# Fitting a nanobody to the sulfurtransferase DsrE

A leucine on a helix of the target, sulfurtransferase DsrE from Moorellales, meets all three binding loops (CDRs) of the starting nanobody.

Target sequence: MAQLCLVVQTGPYTYQNLDTAYGLARAALAKGHGVSLFLYIDGVVAANKNIDAPGERNIAAMLQELAAAGVRIASCGACSKFRGITDEMYIDGAEMGSLVDMADMIQEADVLINFGF

Starting nanobody: EVQLLESGGGLVQPGGSLRLSCAASGFTLNAPYNSWVRQAPGKGPEWVSGISIVFDETYYAASVKGRFTISRDNSKNTLYLQMNSLRAEDTAVYYCARGPPRRRRRRQFPRGQGTLVTVSS

Backbone model:
């Protein structure tokens, strides 16, 4: 049993990092690992439940699935507010948090994987 | 208050079978991920199996794959672990839990007292 912390700094659809993080999270759960996900910088956009992607995978729905499966999801609240995303716009199971939450997730983790620009 | 009650443990010979149950009271066991974790004497906790309703999948540690089967009966609000072809190394206290296993958390999931499984001649 291990704990993974995934940090994603890049936004949905322009980068594939959220797709990779989703795949890693599912694989980790299938092997009995715990997973936390922190959405940082542009990554906070993925928590917006208003994302509408007809004919395409819906990144917000994918994250909501991970939260429902027991992945802790938190975000940089300041980053979210800078982008006009408020707490009530968040998918169920994601927390509008801060870098304190990221530090806590990292401290609890055996492995940290950061998806940068 | 919510409670998880493990049962079905006991003494069994190698090669034998047991079925563990985990009953929930005070909440629905419809949590999207449920798991079994075991702890052998003098050892740390070991994840055994998980079931995800979200992904409609079951997962097993390599040490038990092919011998153990996790299942859930929503009508009885009960999680099961069918353990076949038991070995001495399966001797442990077995716990059920909501959510994926976590080594360290600021908030802890409730877990029961566990049920002891002893595999011995």
């Amino acid at each position: 049993m291990a704990q993974l912390c995934l940090v994603v700094q890049t936004g949905p659809y322009t980068y594939q990092n959220l797709d990779t993080a989703y795949g890693l999270a599912r694989a980790a759960l299938a092997k009995g690992h715990g997973v936390s996900l922190f959405l940082y910088i542009d990554g906070v956009v993925a928590a917006n439940k208003n994302i509408d992607a007809p004919g395409e995978r819906n990144i917000a729905a994918m994250l909501q699935e991970l939260a429902a499966a027991g992945v802790r999801i938190a975000s940089c609240g300041a980053c979210s507010k800078f982008r006009g995303i408020t707490d009530e716009m968040y998918i169920d199971g994601a927390e509008m948090g801060s870098l304190v939450d990221m530090a806590d997730m990292i401290q609890e983790a055996d492995v940290l994987i950061n998806f940068g620009f | 208050e919510v409670q998880l009650l493990e049962s079905g443990g006991g003494l069994v010979q190698p090669g034998g079978s047991l079925r563990l149950s985990c009953a929930a009271s005070g909440f629905t066991l419809n949590a999207p991920y449920n798991s079994w974790v075991r702890q052998a004497p003098g050892k740390g906790p070991e994840w055994v199996s998980g079931i995800s309703i979200v992904f409609d999948e079951t997962y097993y540690a390599a040490s038990v794959k092919g011998r153990f089967t996790i299942s859930r009966d929503n009508s009885k609000n009960t999680l099961y672990l069918q353990m076949n072809s038991l070995r001495a190394e399966d001797t442990a206290v077995y716990y059920c839990a909501r959510g994926p296993p976590r080594r360290r958390r600021r908030r802890q999931f409730p877990r029961g007292q566990g049920t002891l499984v002893t595999v011995s001649s």

Numbering runs sequentially along each chain, without an antibody scheme. Every substitution is made in the nanobody, on the parent sequence, meaning the best design so far. All structures and outcomes here come from computation, and none from an assay.

## 1. P101G

P101 in CDR3 rests against target M1 and G32. Is P101G predicted to leave the target bound more firmly than the parent sequence does?

No, less firmly. The design has no reliable pose. Proline's rigid ring may help shape this loop, and glycine alone offers nothing in its place.

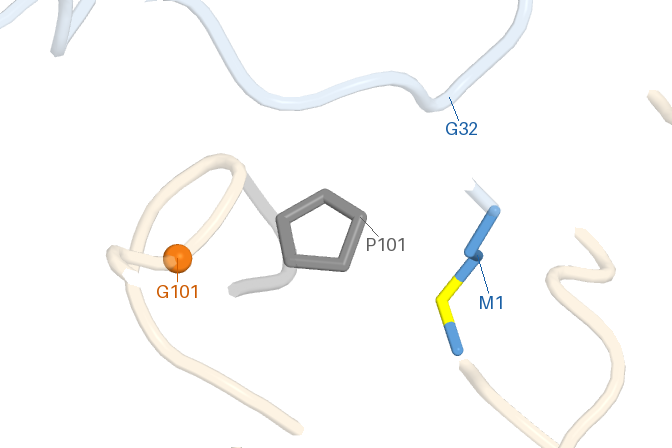
P101G beside target M1 and G32, with the old side chain gray, the new one orange and target residues blue. Each close-up shows one of several predicted models, with close polar atoms joined by dashes; some don't hold up in repeat predictions, and the text doesn't count them.

## 2. R105K

R105 in CDR3 grazes target E108. After R105K, does the modelled nanobody bind more or less avidly?

Apparently neither. Lysine keeps the positive charge but makes no lasting contact, so the marginal touch probably matters little. The parent sequence stays.

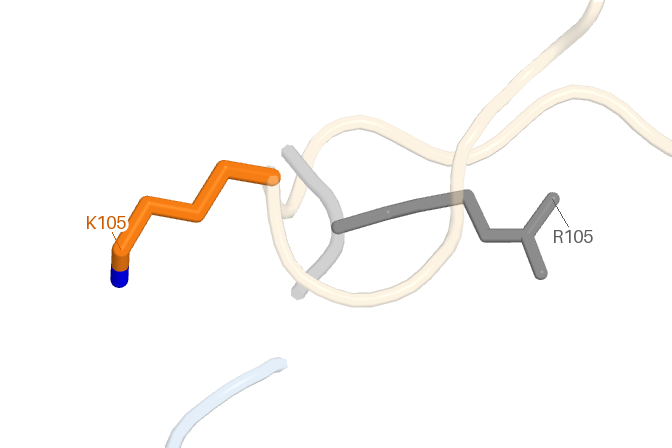
R105K, with no target residue near enough to draw.

## 3. P32M, Y59F and R106L

P32 in CDR1 lies against target A68, Y59 in CDR2 covers target L29 and A30, and R106 in CDR3 has no steady partner. Do P32M, Y59F and R106L leave affinity intact?

No, predicted affinity drops, and the pose becomes uncertain. Losing proline's constraint on CDR1 is one possible cause, but no single substitution can be blamed.

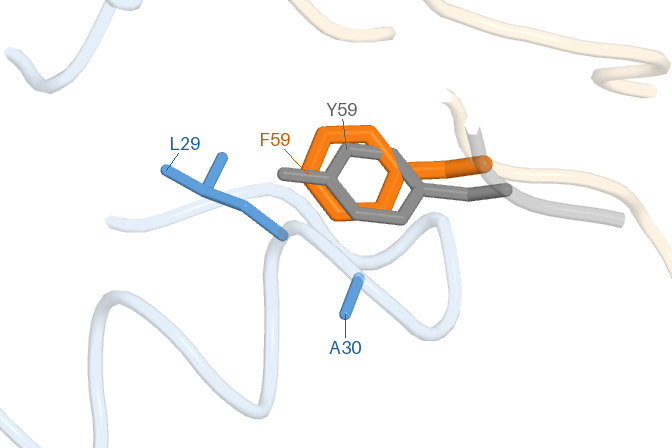
Y59F beside target L29 and A30.

## 4. G99L

G99 in CDR3 makes no consistent contact with the target. Does G99L cost anything in binding?

Yes, predicted binding falls, and no dependable pose emerges. Contacts do not explain this. The loop may need glycine's small size or backbone freedom here.

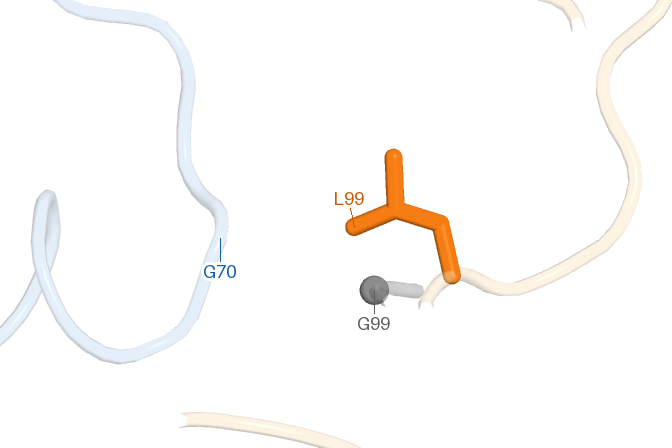
G99L near target G70.

## 5. I53V, R102P and Q108E

R102 in CDR3 hydrogen-bonds to the backbone of target G70, while the nanobody's I53 (CDR2) and Q108 (CDR3) lack stable contacts. Would a design with I53V, R102P and Q108E lose grip?

Yes, its grip is expected to loosen. It cannot be placed with confidence. Proline cannot donate a hydrogen bond and may distort the loop, though either accompanying substitution could contribute.

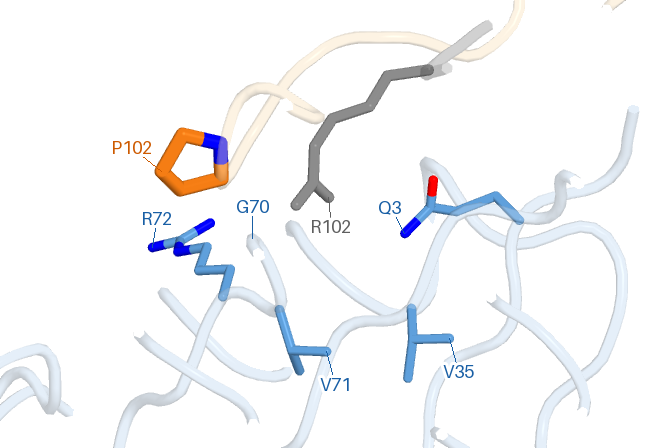
R102P with target Q3, V35, G70, V71 and R72.

## 6. R103T

R103 in CDR3 forms a salt bridge with target D110. Is predicted binding tighter or looser after R103T?

Neither, really. Threonine finds no steady partner, which suggests that the bridge adds little. Surface charges often gain about as much from water as from each other. R103 stays.

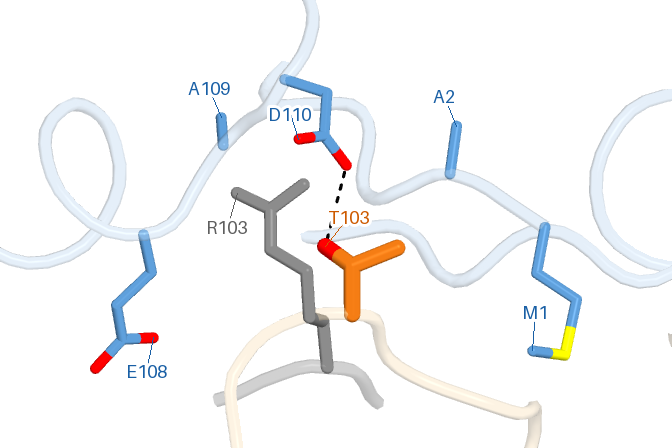
R103T with target M1, A2, E108, A109 and D110.

## 7. R103G

R103G removes altogether the side chain that pairs with target D110. Is the target predicted to be held more firmly than by the parent sequence?

No, about as firmly. Glycine only brushes target Q3, further evidence that the salt bridge is dispensable. The starting nanobody remains the parent sequence.

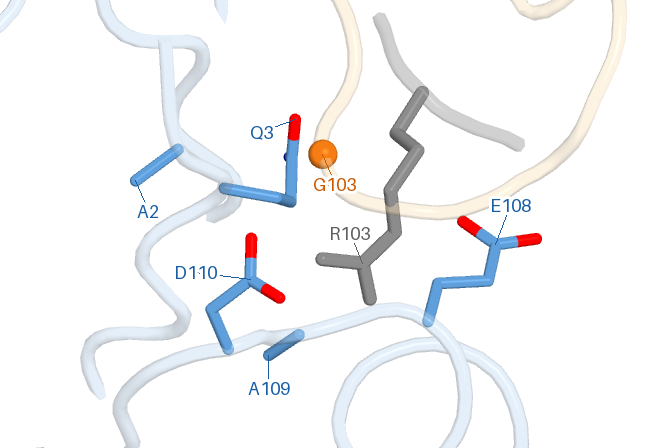
R103G with target A2, Q3, E108, A109 and D110.

## 8. S52I, P101G and R102Y

S52 in CDR2 has no regular contact, P101 lies on target M1 and G32, and R102 bonds to the backbone of target G70. After S52I, P101G and R102Y, is modelled binding more or less avid?

More avid, it seems, and this design becomes the parent sequence. I52 nestles against target L29 and A69, Y102 meets target M1, and G101 has no steady contact. Elsewhere, Y33 gains packing against target L29, R105 reaches target Q107, and P100 trades target L29 and G70 for target H33.

Isoleucine plausibly fills a nonpolar gap that serine leaves open, but its share is not isolated. P101G, harmful alone, is either outweighed or better suited to the altered loop.

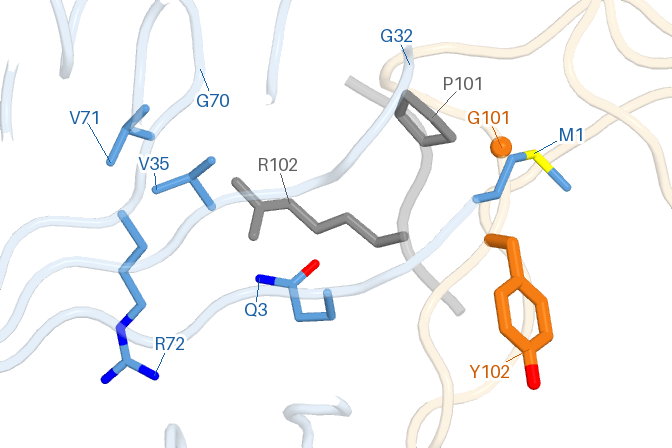
P101G and R102Y with target M1, Q3, G32, V35, G70, V71 and R72.

## 9. R103N

R103 now leans on target Q3 and forms a salt bridge with target E108. Does R103N leave affinity intact?

Yes, computed affinity is essentially intact. Asparagine just skims target E108, so this charge pair also appears optional. The substitution is not carried forward.

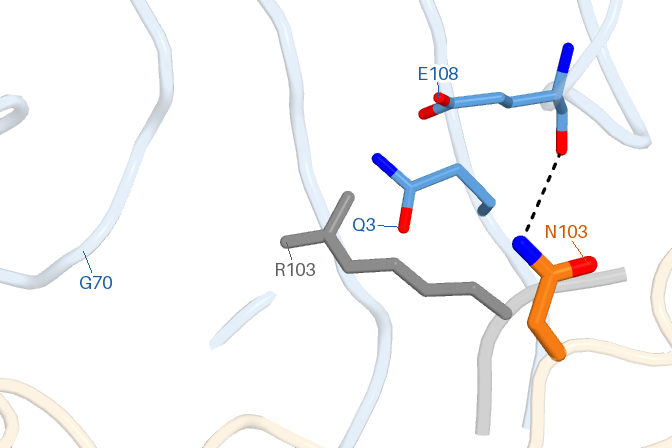
R103N with target Q3, G70 and E108.

## 10. I52F

I52 in CDR2 sits against target L29 and A69, both on helices. Does I52F cost anything in binding?

Yes, the predicted loss is large, and no trustworthy pose remains. Phenylalanine is also hydrophobic, so the likely problem is fitting its broad, rigid ring into this space.

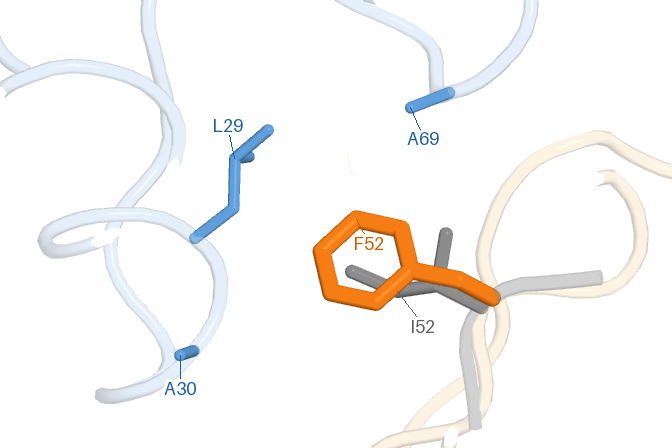
I52F beside target L29, A30 and A69.

## 11. Y33L

Y33 in CDR1 presses against target L29 and hydrogen-bonds to its backbone. Would the Y33L design lose grip?

Yes, its modelled grip loosens, and its placement is uncertain. Leucine is shorter and its side chain cannot hydrogen-bond, suggesting that this position needs reach and a polar tip.

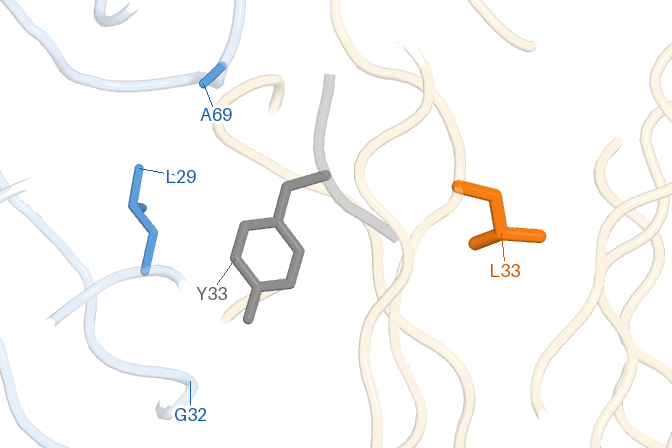
Y33L with target L29, G32 and A69.

## 12. R106G

R106 in CDR3 now lies against target E108 and forms a salt bridge with it. Is computed binding tighter or looser after R106G?

Neither, really. Glycine gives up both interactions, so this stretch of CDR3 seems to bear little load. The parent sequence keeps R106.

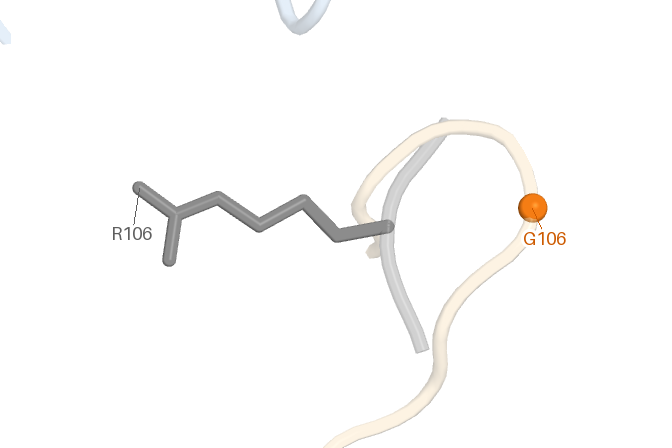
R106G, with no target residue within drawing range.

## 13. I52L

I52L replaces the isoleucine touching target L29 and A69 with its isomer. Is the target predicted to be bound more firmly as a result?

No, far less firmly, and without a convincing pose. Leucine matches isoleucine in size but branches farther from the backbone. Together with I52F, this suggests that shape matters here beyond volume or hydrophobicity.

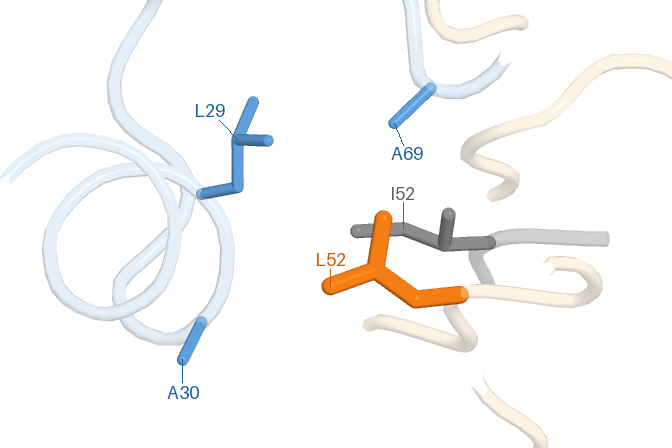
I52L beside target L29, A30 and A69.

## 14. Y33R

The parent sequence still has Y33 lying on target L29 and bonding to its backbone. After Y33R, does the modelled nanobody bind more or less avidly?

More avidly, it seems, and the substitution is kept. R33 preserves both interactions and adds a hydrogen bond to the backbone of target H33. The pose shifts: Y102 meets target R72 and the backbone of R103 bonds to target Q3, while P100, R105 and R106 lose their packing against target H33, Q107 and E108, respectively.

Arginine's long stem can cover a nonpolar side chain while its tip donates bonds to backbone carbonyls. That may explain why it surpasses tyrosine where leucine falls short.

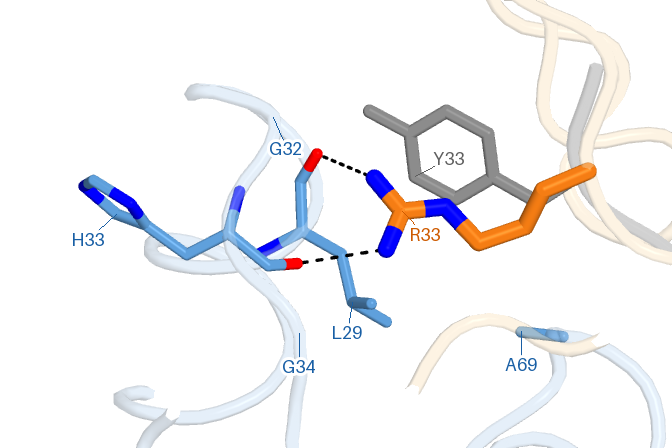
Y33R with target L29, G32, H33, G34 and A69.

## 15. F55W

F55 in CDR2 lies across target R26, E65 and A69. Does F55W leave affinity where it is?

No, predicted affinity actually increases, and this design becomes the parent sequence. W55 keeps those contacts, extends to target L29 and L66, and hydrogen-bonds to target E65. The larger ring probably fills the space between the helices better, and it offers an NH donor that phenylalanine lacks.

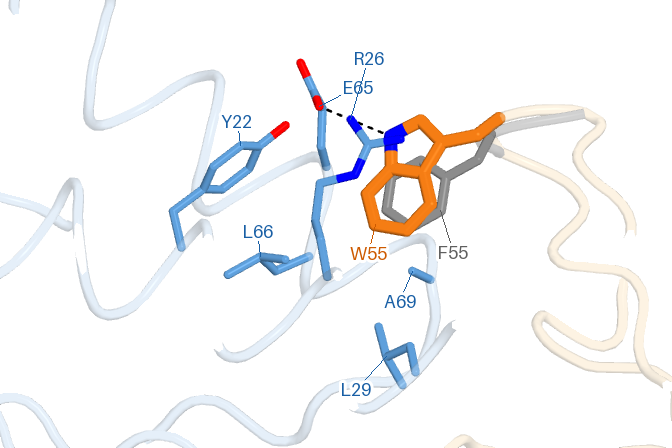
F55W with target Y22, R26, L29, E65, L66 and A69.

## 16. R103F, R105K and F109Y

In CDR3, R103 touches target Q3 and bonds to it through its own backbone, hydrogen-bonds to the backbone of target E108, and pairs with target D110. R105 grazes target E108, and F109 has no steady partner. Do R103F, R105K and F109Y cost any binding?

No, predicted binding holds. F103 retains both interactions with target Q3 and adds packing against target G34, while K105 and Y109 behave like their predecessors. The new packing may offset the lost polar contacts, or those may matter little, as earlier substitutions of R103 suggest. The parent sequence stays.

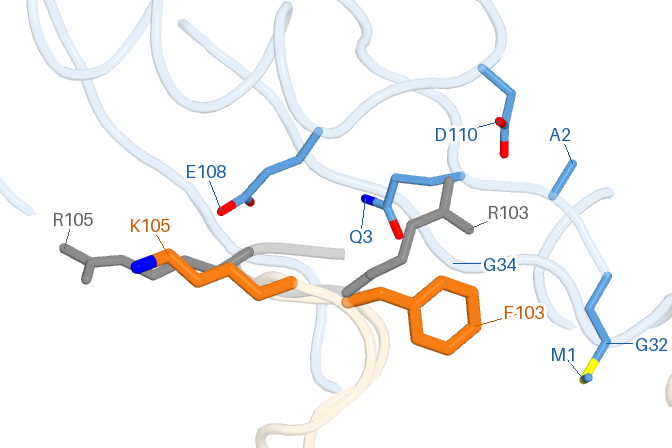
R103F and R105K with target M1, A2, Q3, G32, G34, E108 and D110.

## 17. F109Y

F109 in CDR3 has no lasting hold on the target. Would a design with F109Y alone lose grip?

No, its expected grip stays about the same. Tyrosine makes no steady contact either, so its added hydroxyl presumably goes unused at the interface. F109 is retained.

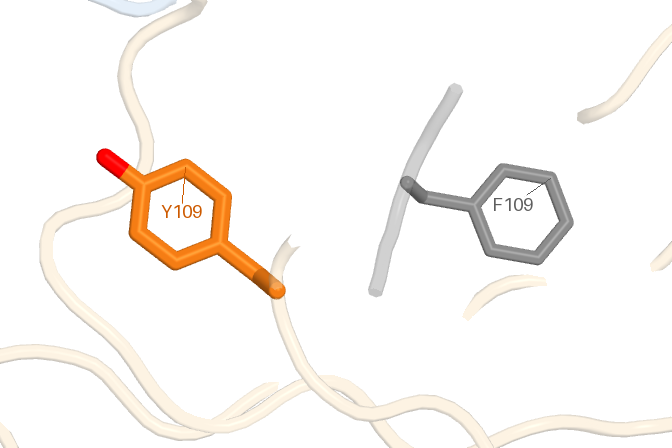
F109Y, with no target residue close enough to show.

## What this target wants from a binder

The best design is that of step 15, carrying Y33R, S52I, F55W, P101G and R102Y. Its predicted binding is far better than the starting nanobody's, with moderate confidence in the modelled interface.

Final sequence: EVQLLESGGGLVQPGGSLRLSCAASGFTLNAPRNSWVRQAPGKGPEWVSGIIIVWDETYYAASVKGRFTISRDNSKNTLYLQMNSLRAEDTAVYYCARGPGYRRRRRQFPRGQGTLVTVSS

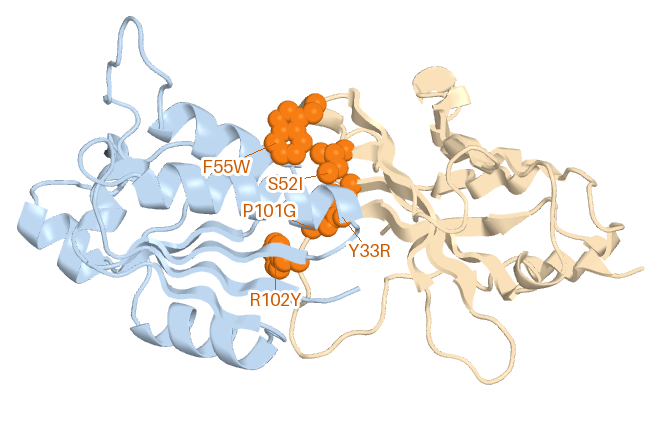
The final complex, with the target pale blue, the nanobody pale orange and side chains that differ from the start as orange spheres.

The predictions favor a close fit around target L29 and A69, carried by three nanobody positions. Position 33 does best with a long hydrogen-bond donor, arginine, that reaches the target's backbone. Position 52 suits the compact branching of isoleucine. Position 55 benefits from tryptophan, which spans the helices and bonds to target E65.

Around this core, framework V37, P45 and W47 gather on target M1, and E57 in CDR2 pairs with target R26, though no substitution tests these contacts. In CDR3, G101 bonds backbone to backbone with target V35 and G70, and Y102 rests on target R72. That pair is favored only as part of a set with I52.

The predictions argue against leucine or phenylalanine at nanobody position 52, leucine at 33 or 99, and P101G on its own. Positions 103, 105, 106 and 109 tolerate the single substitutions tried without improving, so salt bridges to target E108 and D110 look less valuable than well-shaped packing and hydrogen bonds at the helices.